Side-chain substitutions in a minibinder against a Paenibacillus DUF3906 protein

The starting design is a 94-residue minibinder that lays its first strand alongside a strand of its target, a DUF3906 domain-containing protein from an unclassified Paenibacillus. All structures and binding effects described here are computed, and none has been measured.

Target sequence: MKLYEVALYLHNGYRDIELVVAESKESAERIIKERYDASKAYNYYEAEEVFSVDGYKVILTKLVHDEF

Starting design: MSERRRRSISIMQLRLEPIDPTEEREIFYDHYANTINEFFEENNIGNIEFDDNGNFDIYFYYDEDDHRDFERTIKLALRTLRRAPREIRELLRQ

Here is the predicted structure of the unmutated complex.
Amino acid sequence: MKLYEVALYLHNGYRDIELVVAESKESAERIIKERYDASKAYNYYEAEEVFSVDGYKVILTKLVHDEF
Amino acid sequence: MSERRRRSISIMQLRLEPIDPTEEREIFYDHYANTINEFFEENNIGNIEFDDNGNFDIYFYYDEDDHRDFERTIKLALRTLRRAPREIRELLRQ
Repeated sequence: MKLYEVALYLHNGYRDIELVVAESKESAERIIKERYDASKAYNYYEAEEVFSVDGYKVILTKLVHDEF
Repeated sequence: MSERRRRSISIMQLRLEPIDPTEEREIFYDHYANTINEFFEENNIGNIEFDDNGNFDIYFYYDEDDHRDFERTIKLALRTLRRAPREIRELLRQ
């Protein structure tokens, strides 16, 4: 699991930004496409992995259930 | 029990490792770790743990079937960490 920043490109050349948790770039783009395509507002979606925020490296890990 | 129960609840660890650790930053966060954790609890983000190496670990529950709630929580956690040094300094000025 990784953190992605997905650019949602409007038809007028502006873009919106969404954060998505996904296993790959392609999966992140698919999630956003499924979420927003019905709106007809966006021309193109492009994901980029977020490695850092505010001087911190970002690592996401899904934990095994801890009911032991 | 009538409280909200989630079928597919998982625990996510968000680990923050400093890219360019400075003694000043590590001292600040080590000194104010409990205050930062109180900010997290007030915003229902989850628990934050600060280790001796300057890393933060944030543990929060998420519903695997509700990605938007999970994404909102991550966004809120990251925003809170970015703002915490400024907010703490403002409180100390009062």

Binder residues I11, Q13, R15, E17 and I19 form backbone hydrogen bonds with target L63, T61, I59, K57 and G55, respectively. Between them, M12, L14 and L16 rest on a largely hydrophobic stretch including target L60, V58 and Y56. Binder P18, R25, Y29 and F56 also gather around that tyrosine, while the binder's second helix meets target L19, V20, V21 and R35.

The variant carrying P21L and R68P is predicted to be a stronger binder than the starting design. Binder R68, in the second helix, lies against the like charge of target R35, and proline plausibly relieves that repulsion. Loop position 21 has no stable contact before or after. Binder L81 reaches target Y56 as R25 leaves it, and E71 loses its salt bridge to target R35. Neither substitution can be credited alone, and both enter the parent sequence, on which later variants are built.

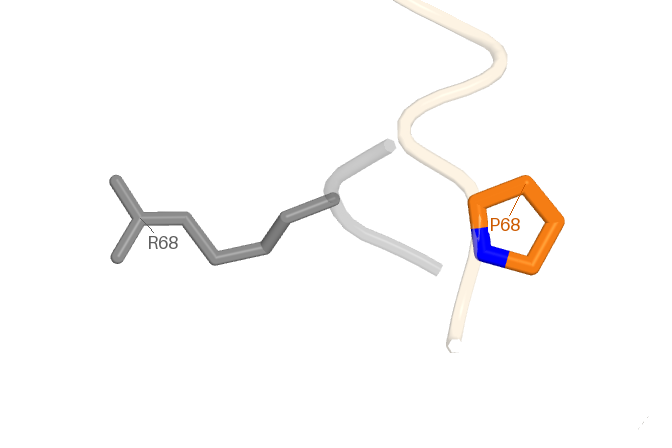
R68P, with the old binder laid onto the new pose; old side chains are gray, new ones orange, and target residues, when close enough to be drawn, blue. Here and below, any dashes link polar atoms that lie close in one sampled model; the text follows the consensus of the predictions, so the two can differ.

Predicted binding strength for the D20G and T22S variant seems lower than for the parent sequence. Neither loop position engages the target, and binder E71 actually regains its salt bridge to target R35, so the contacts do not explain the decline. Glycine may make the loop too flexible.

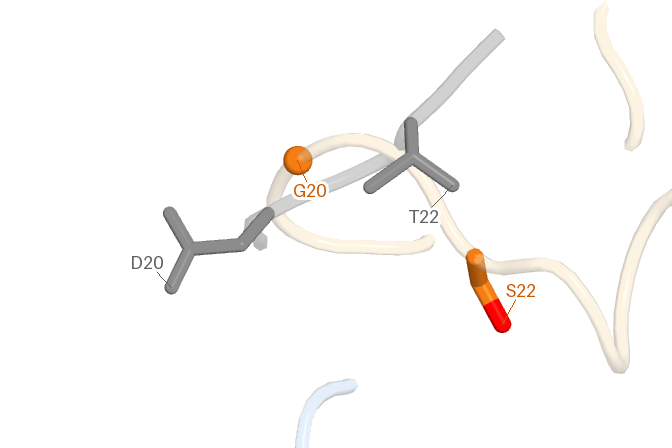
D20G and T22S, with no target residue near enough to be drawn.

Once E17R and E64V are in the sequence, affinity is expected to be lower. Binder R17 keeps the backbone bond to target K57 but gives up packing on I59, and valine at loop position 64 removes a salt bridge to target K62. A new backbone bond between binder I9 and target H65 apparently does not compensate.

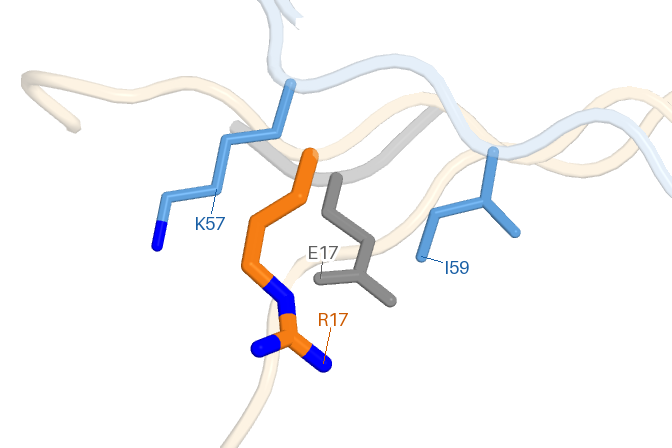
E17R beside target K57 and I59.

The Q13T and F70W variant is modelled as a far weaker binder than the parent sequence. In the parent, binder Q13 pairs with the backbone of target T61, and F70 in the second helix rests on target V21. The variant cannot be placed reliably on the target. The larger tryptophan may crowd the helix, although its effect is not isolated.

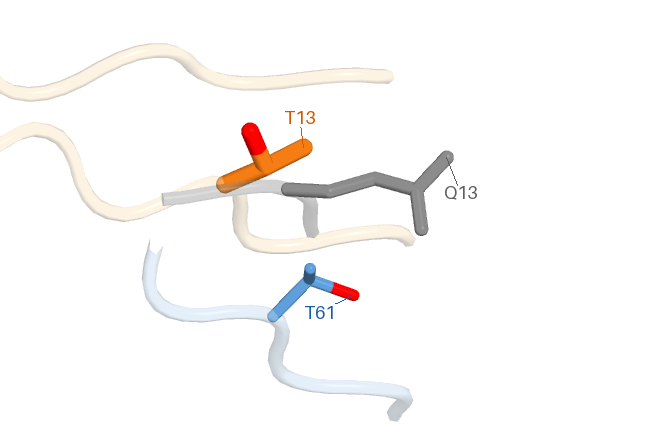
Q13T beside target T61.

Computed binding strength for the Y61L and H67M variant seems higher than for the parent sequence, and both substitutions are carried forward. Position 61, in the third strand, has no lasting contact either way. In the second helix, M67 reaches target V21 where histidine had no steady partner, as suits a flexible, nonpolar side chain. Binder I74 gains target L3, and P68 and E71 engage target R35, while F70 leaves V21 and Y29 loses a hydrogen bond to target Y56. The helix may therefore sit better overall.

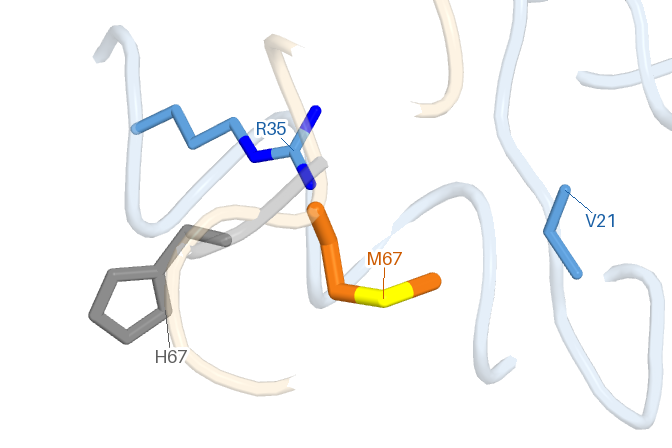
H67M with target V21 and R35, the old binder laid onto the new pose.

With L14I and P68W in the sequence, predicted affinity is lower. Isoleucine in the first strand still contacts target L60, but tryptophan loses proline's contact with target R35. Binder I74 also leaves target L3 and L19 as M67 and F70 gain contacts, which suggests an unfavorable shift of the second helix.

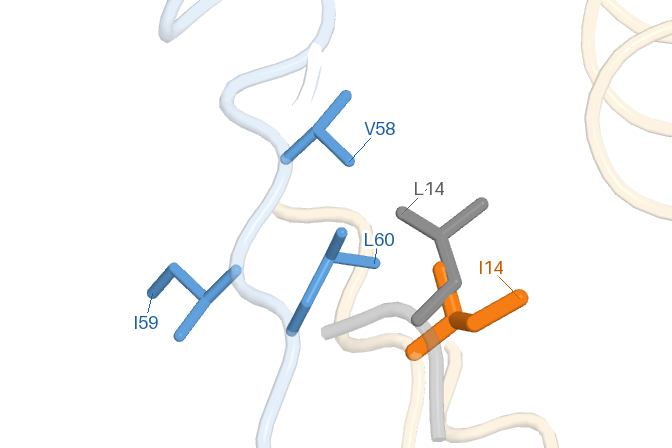
L14I with target V58, I59 and L60.

The R15Y and Y29N variant is predicted to bind far more weakly than the parent sequence. Y15 retains the backbone bond to target I59 and packs against that residue, while position 29, in the first helix, has no stable contact in either model. Binder E17, E71 and I74 lose their packing on target I59, L19 and L3, respectively, though this hardly explains so large a drop.

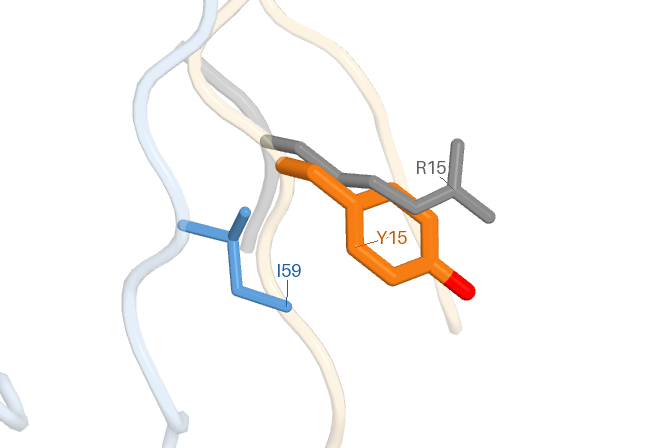
R15Y beside target I59.

Modelled binding strength for the P18V variant seems level with the parent sequence, which keeps its proline. Both residues touch target Y56 from the end of the first strand, so a small nonpolar side chain may be sufficient here.

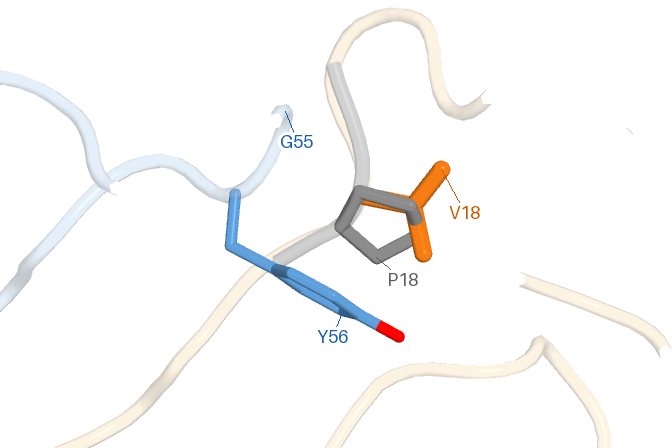
P18V with target G55 and Y56.

Once Y59V is in the sequence, expected affinity is essentially unchanged, and the substitution is not retained. Valine in the third strand loses tyrosine's contact with target L63, while binder M12 gains target M1 and R82 forms a salt bridge with target D54. The lost contact may be minor, or offset by these gains.

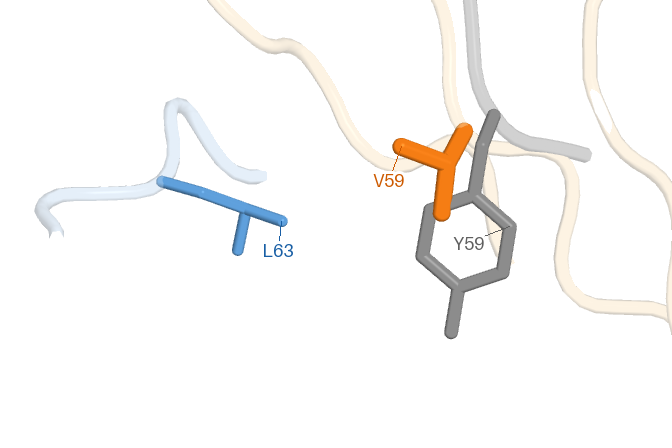
Y59V beside target L63.

The L14F and I19Q variant is computed to be a much weaker binder than the parent sequence. F14 reaches target L3 and V58 as well as L60, whereas Q19, in the loop after the strand, keeps its backbone bond to target G55 but no longer packs on K57. Binder P68 and E71 lose packing on target R35 and V21. The phenyl ring may displace the helix, or polar glutamine may cover the target loop less well.

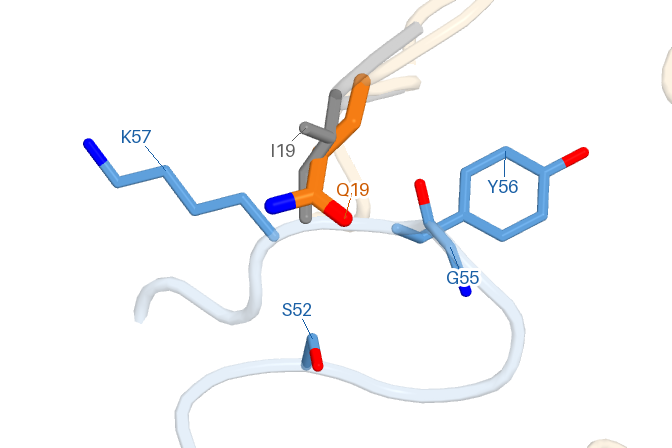
I19Q with target S52, G55, Y56 and K57.

Predicted binding strength for the M12N and R15Q variant seems far lower than for the parent sequence, and no convincing bound arrangement emerges. In the parent, binder M12 lies across target L60, T61 and K62, and R15 pairs with target I59. Short, polar asparagine probably replaces that packing poorly, but either substitution could contribute.

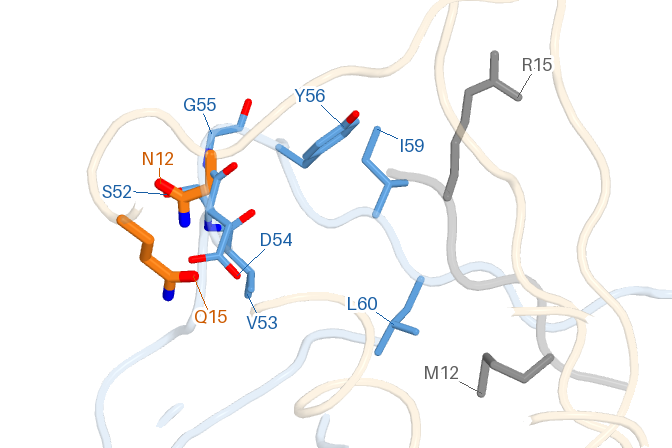
M12N and R15Q laid onto the earlier design's pose, with target S52, V53, D54, G55, Y56, I59 and L60.

When L14I and L16T are introduced, affinity is predicted to fall sharply, and the binder's placement becomes uncertain. The parent's leucines cover target L60, V58 and Y56. Both replacements branch closer to the backbone and threonine adds a hydroxyl, so they may fit this hydrophobic surface badly.

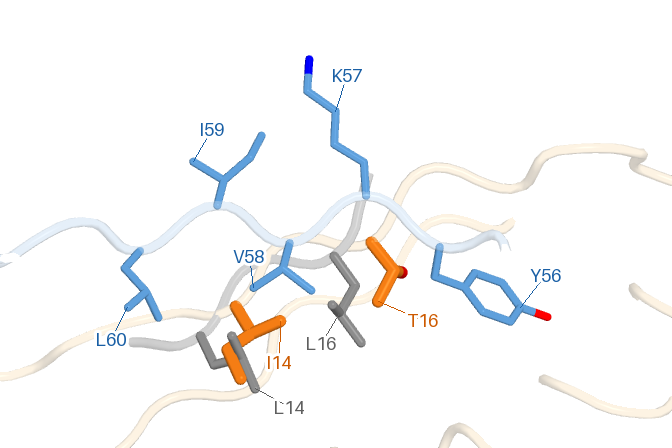
L14I and L16T with target Y56, K57, V58, I59 and L60.

The R82A variant is predicted to bind about as well as the parent sequence, which is left unchanged. Arginine in the second helix lies against target D54, whereas alanine only grazes it. This contact appears to contribute little.

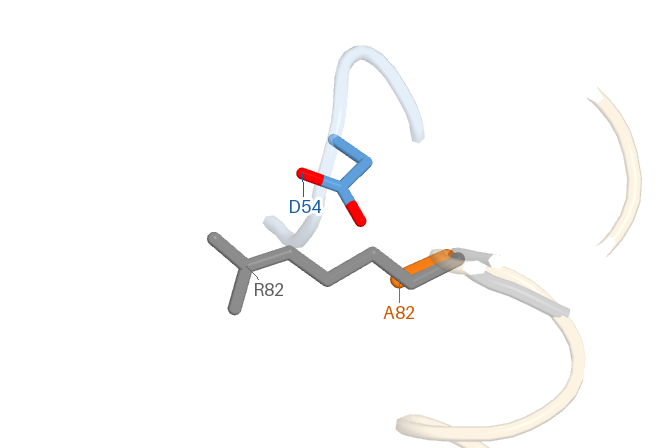
R82A beside target D54.

Computed binding strength for the R15V and L16V variant seems much lower than for the parent sequence, with no dependable model of the complex. The parent's R15 pairs with target I59, and L16 contacts target Y56 and V58. Valine generally suits strands, so lost side-chain reach is a plausible cause.

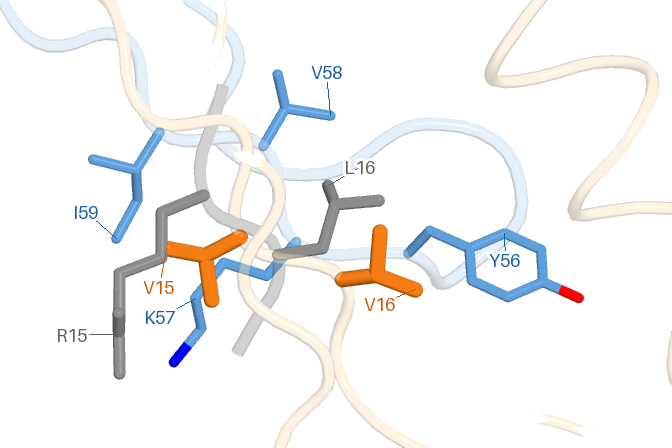
R15V and L16V with target Y56, K57, V58 and I59.

Once L16A and F56L are in the sequence, modelled affinity is lower. A16 still touches target Y56 but loses V58, which binder L14 now contacts, and L56 in the binder's third strand loses phenylalanine's contact with target Y56. Thinner packing around the tyrosine probably accounts for the decline.

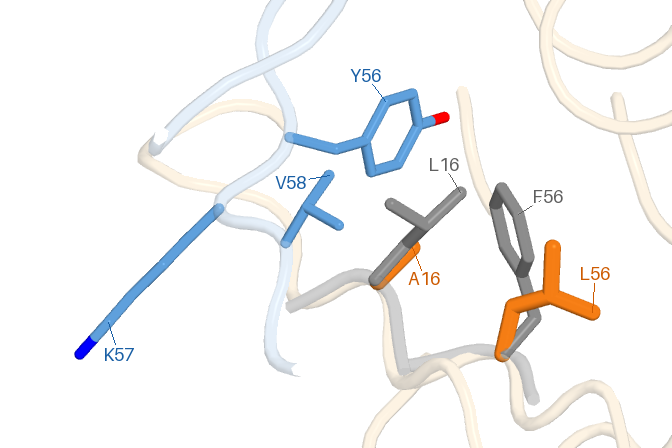
L16A and F56L with target Y56, K57 and V58.

The F56I variant is predicted to be a far stronger binder than the parent sequence, and replaces it. Isoleucine contacts target Y56 just as phenylalanine does, so the contacts alone do not explain the gain. Its β-branched shape may suit the third strand, or fit the tyrosine better than phenylalanine or leucine.

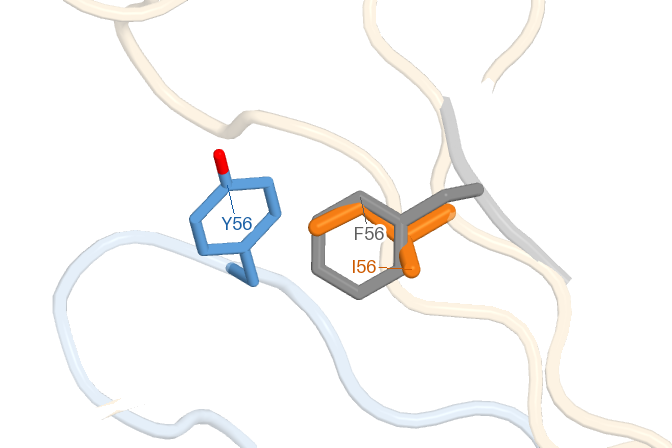
Binder F56I beside target Y56.

Expected binding strength for the Y29M variant seems lower than for the new parent sequence. In that parent, Y29 in the first helix rests against target Y56, which methionine scarcely reaches. A broad, rigid ring probably supports the target tyrosine better than a flexible chain.

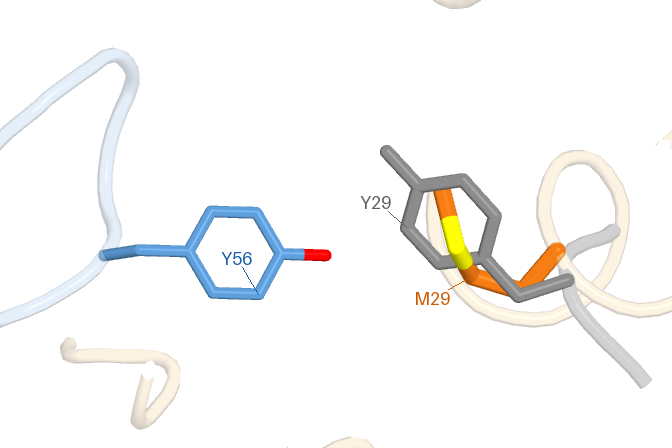
Y29M beside target Y56.

With I74Y in the sequence, predicted affinity is far lower, and the binder finds no reliable position. In the parent, I74 projects from the second helix onto target L3 and L19. This nonpolar site may have no room for a larger ring bearing a hydroxyl.

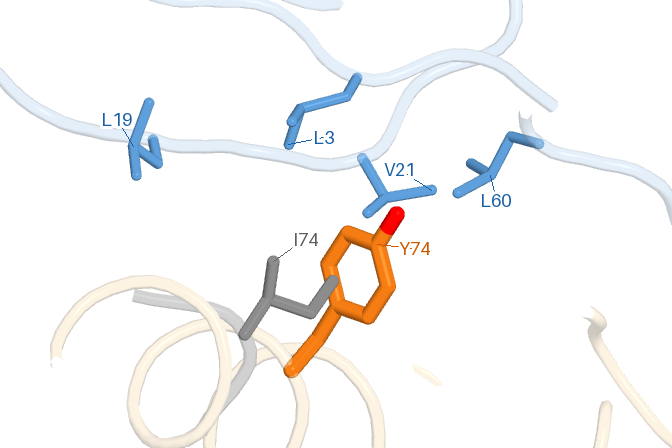
I74Y with target L3, L19, V21 and L60.

The Q13N and R82K variant is modelled as essentially no different from the parent sequence in binding, and is not adopted. N13 preserves the backbone bond to target T61 but loses packing on L63, apparently at little cost. Lysine keeps the positive charge and the salt bridge to target D54.

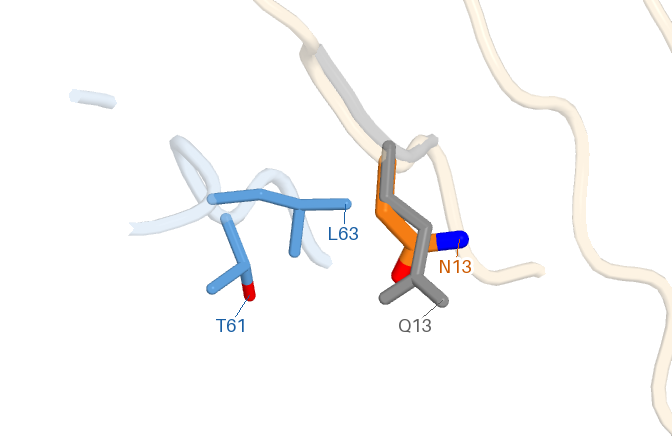
Q13N with target T61 and L63.

The best design overall carries P21L, F56I, Y61L, H67M and R68P. It is predicted to bind far better than the starting design, and its interface is modelled with confidence.

Final design: MSERRRRSISIMQLRLEPIDLTEEREIFYDHYANTINEFFEENNIGNIEFDDNGNIDIYFLYDEDDMPDFERTIKLALRTLRRAPREIRELLRQ

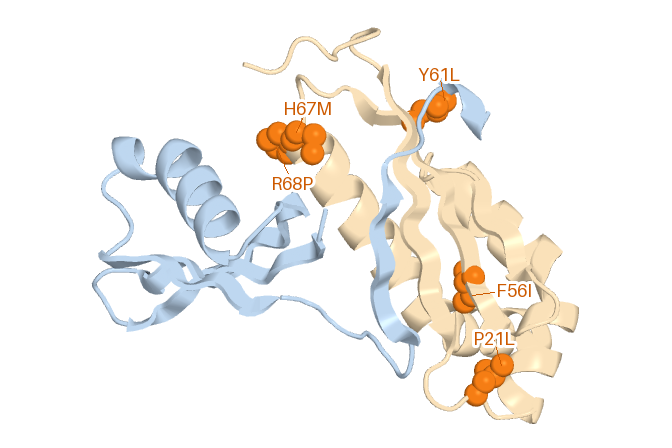
The final complex, with the target pale blue, the binder pale orange and side chains that differ from the start as orange spheres.

Against this target, the predictions favor a binder strand that pairs with target G55 to L63 and presents hydrophobic side chains, as M12, L14 and L16 do, followed by I19. Around target Y56 they favor isoleucine at binder position 56 and tyrosine at 29, and against target L3 and L19 a compact aliphatic residue at 74. These three preferences rest on single substitutions. Paired substitutions suggest, less firmly, methionine at 67 for target V21, an acidic residue at 64 for target K62, and a small uncharged residue at 68 beside target R35.

Binder positions 18, 59 and 82 tolerate the replacements tried, and 13 accepts asparagine. The predictions argue against a bulky ring at 74 and, on paired evidence only, against shortening L16, replacing L14 or R15, making M12 or I19 polar, or placing tryptophan at 68 or 70.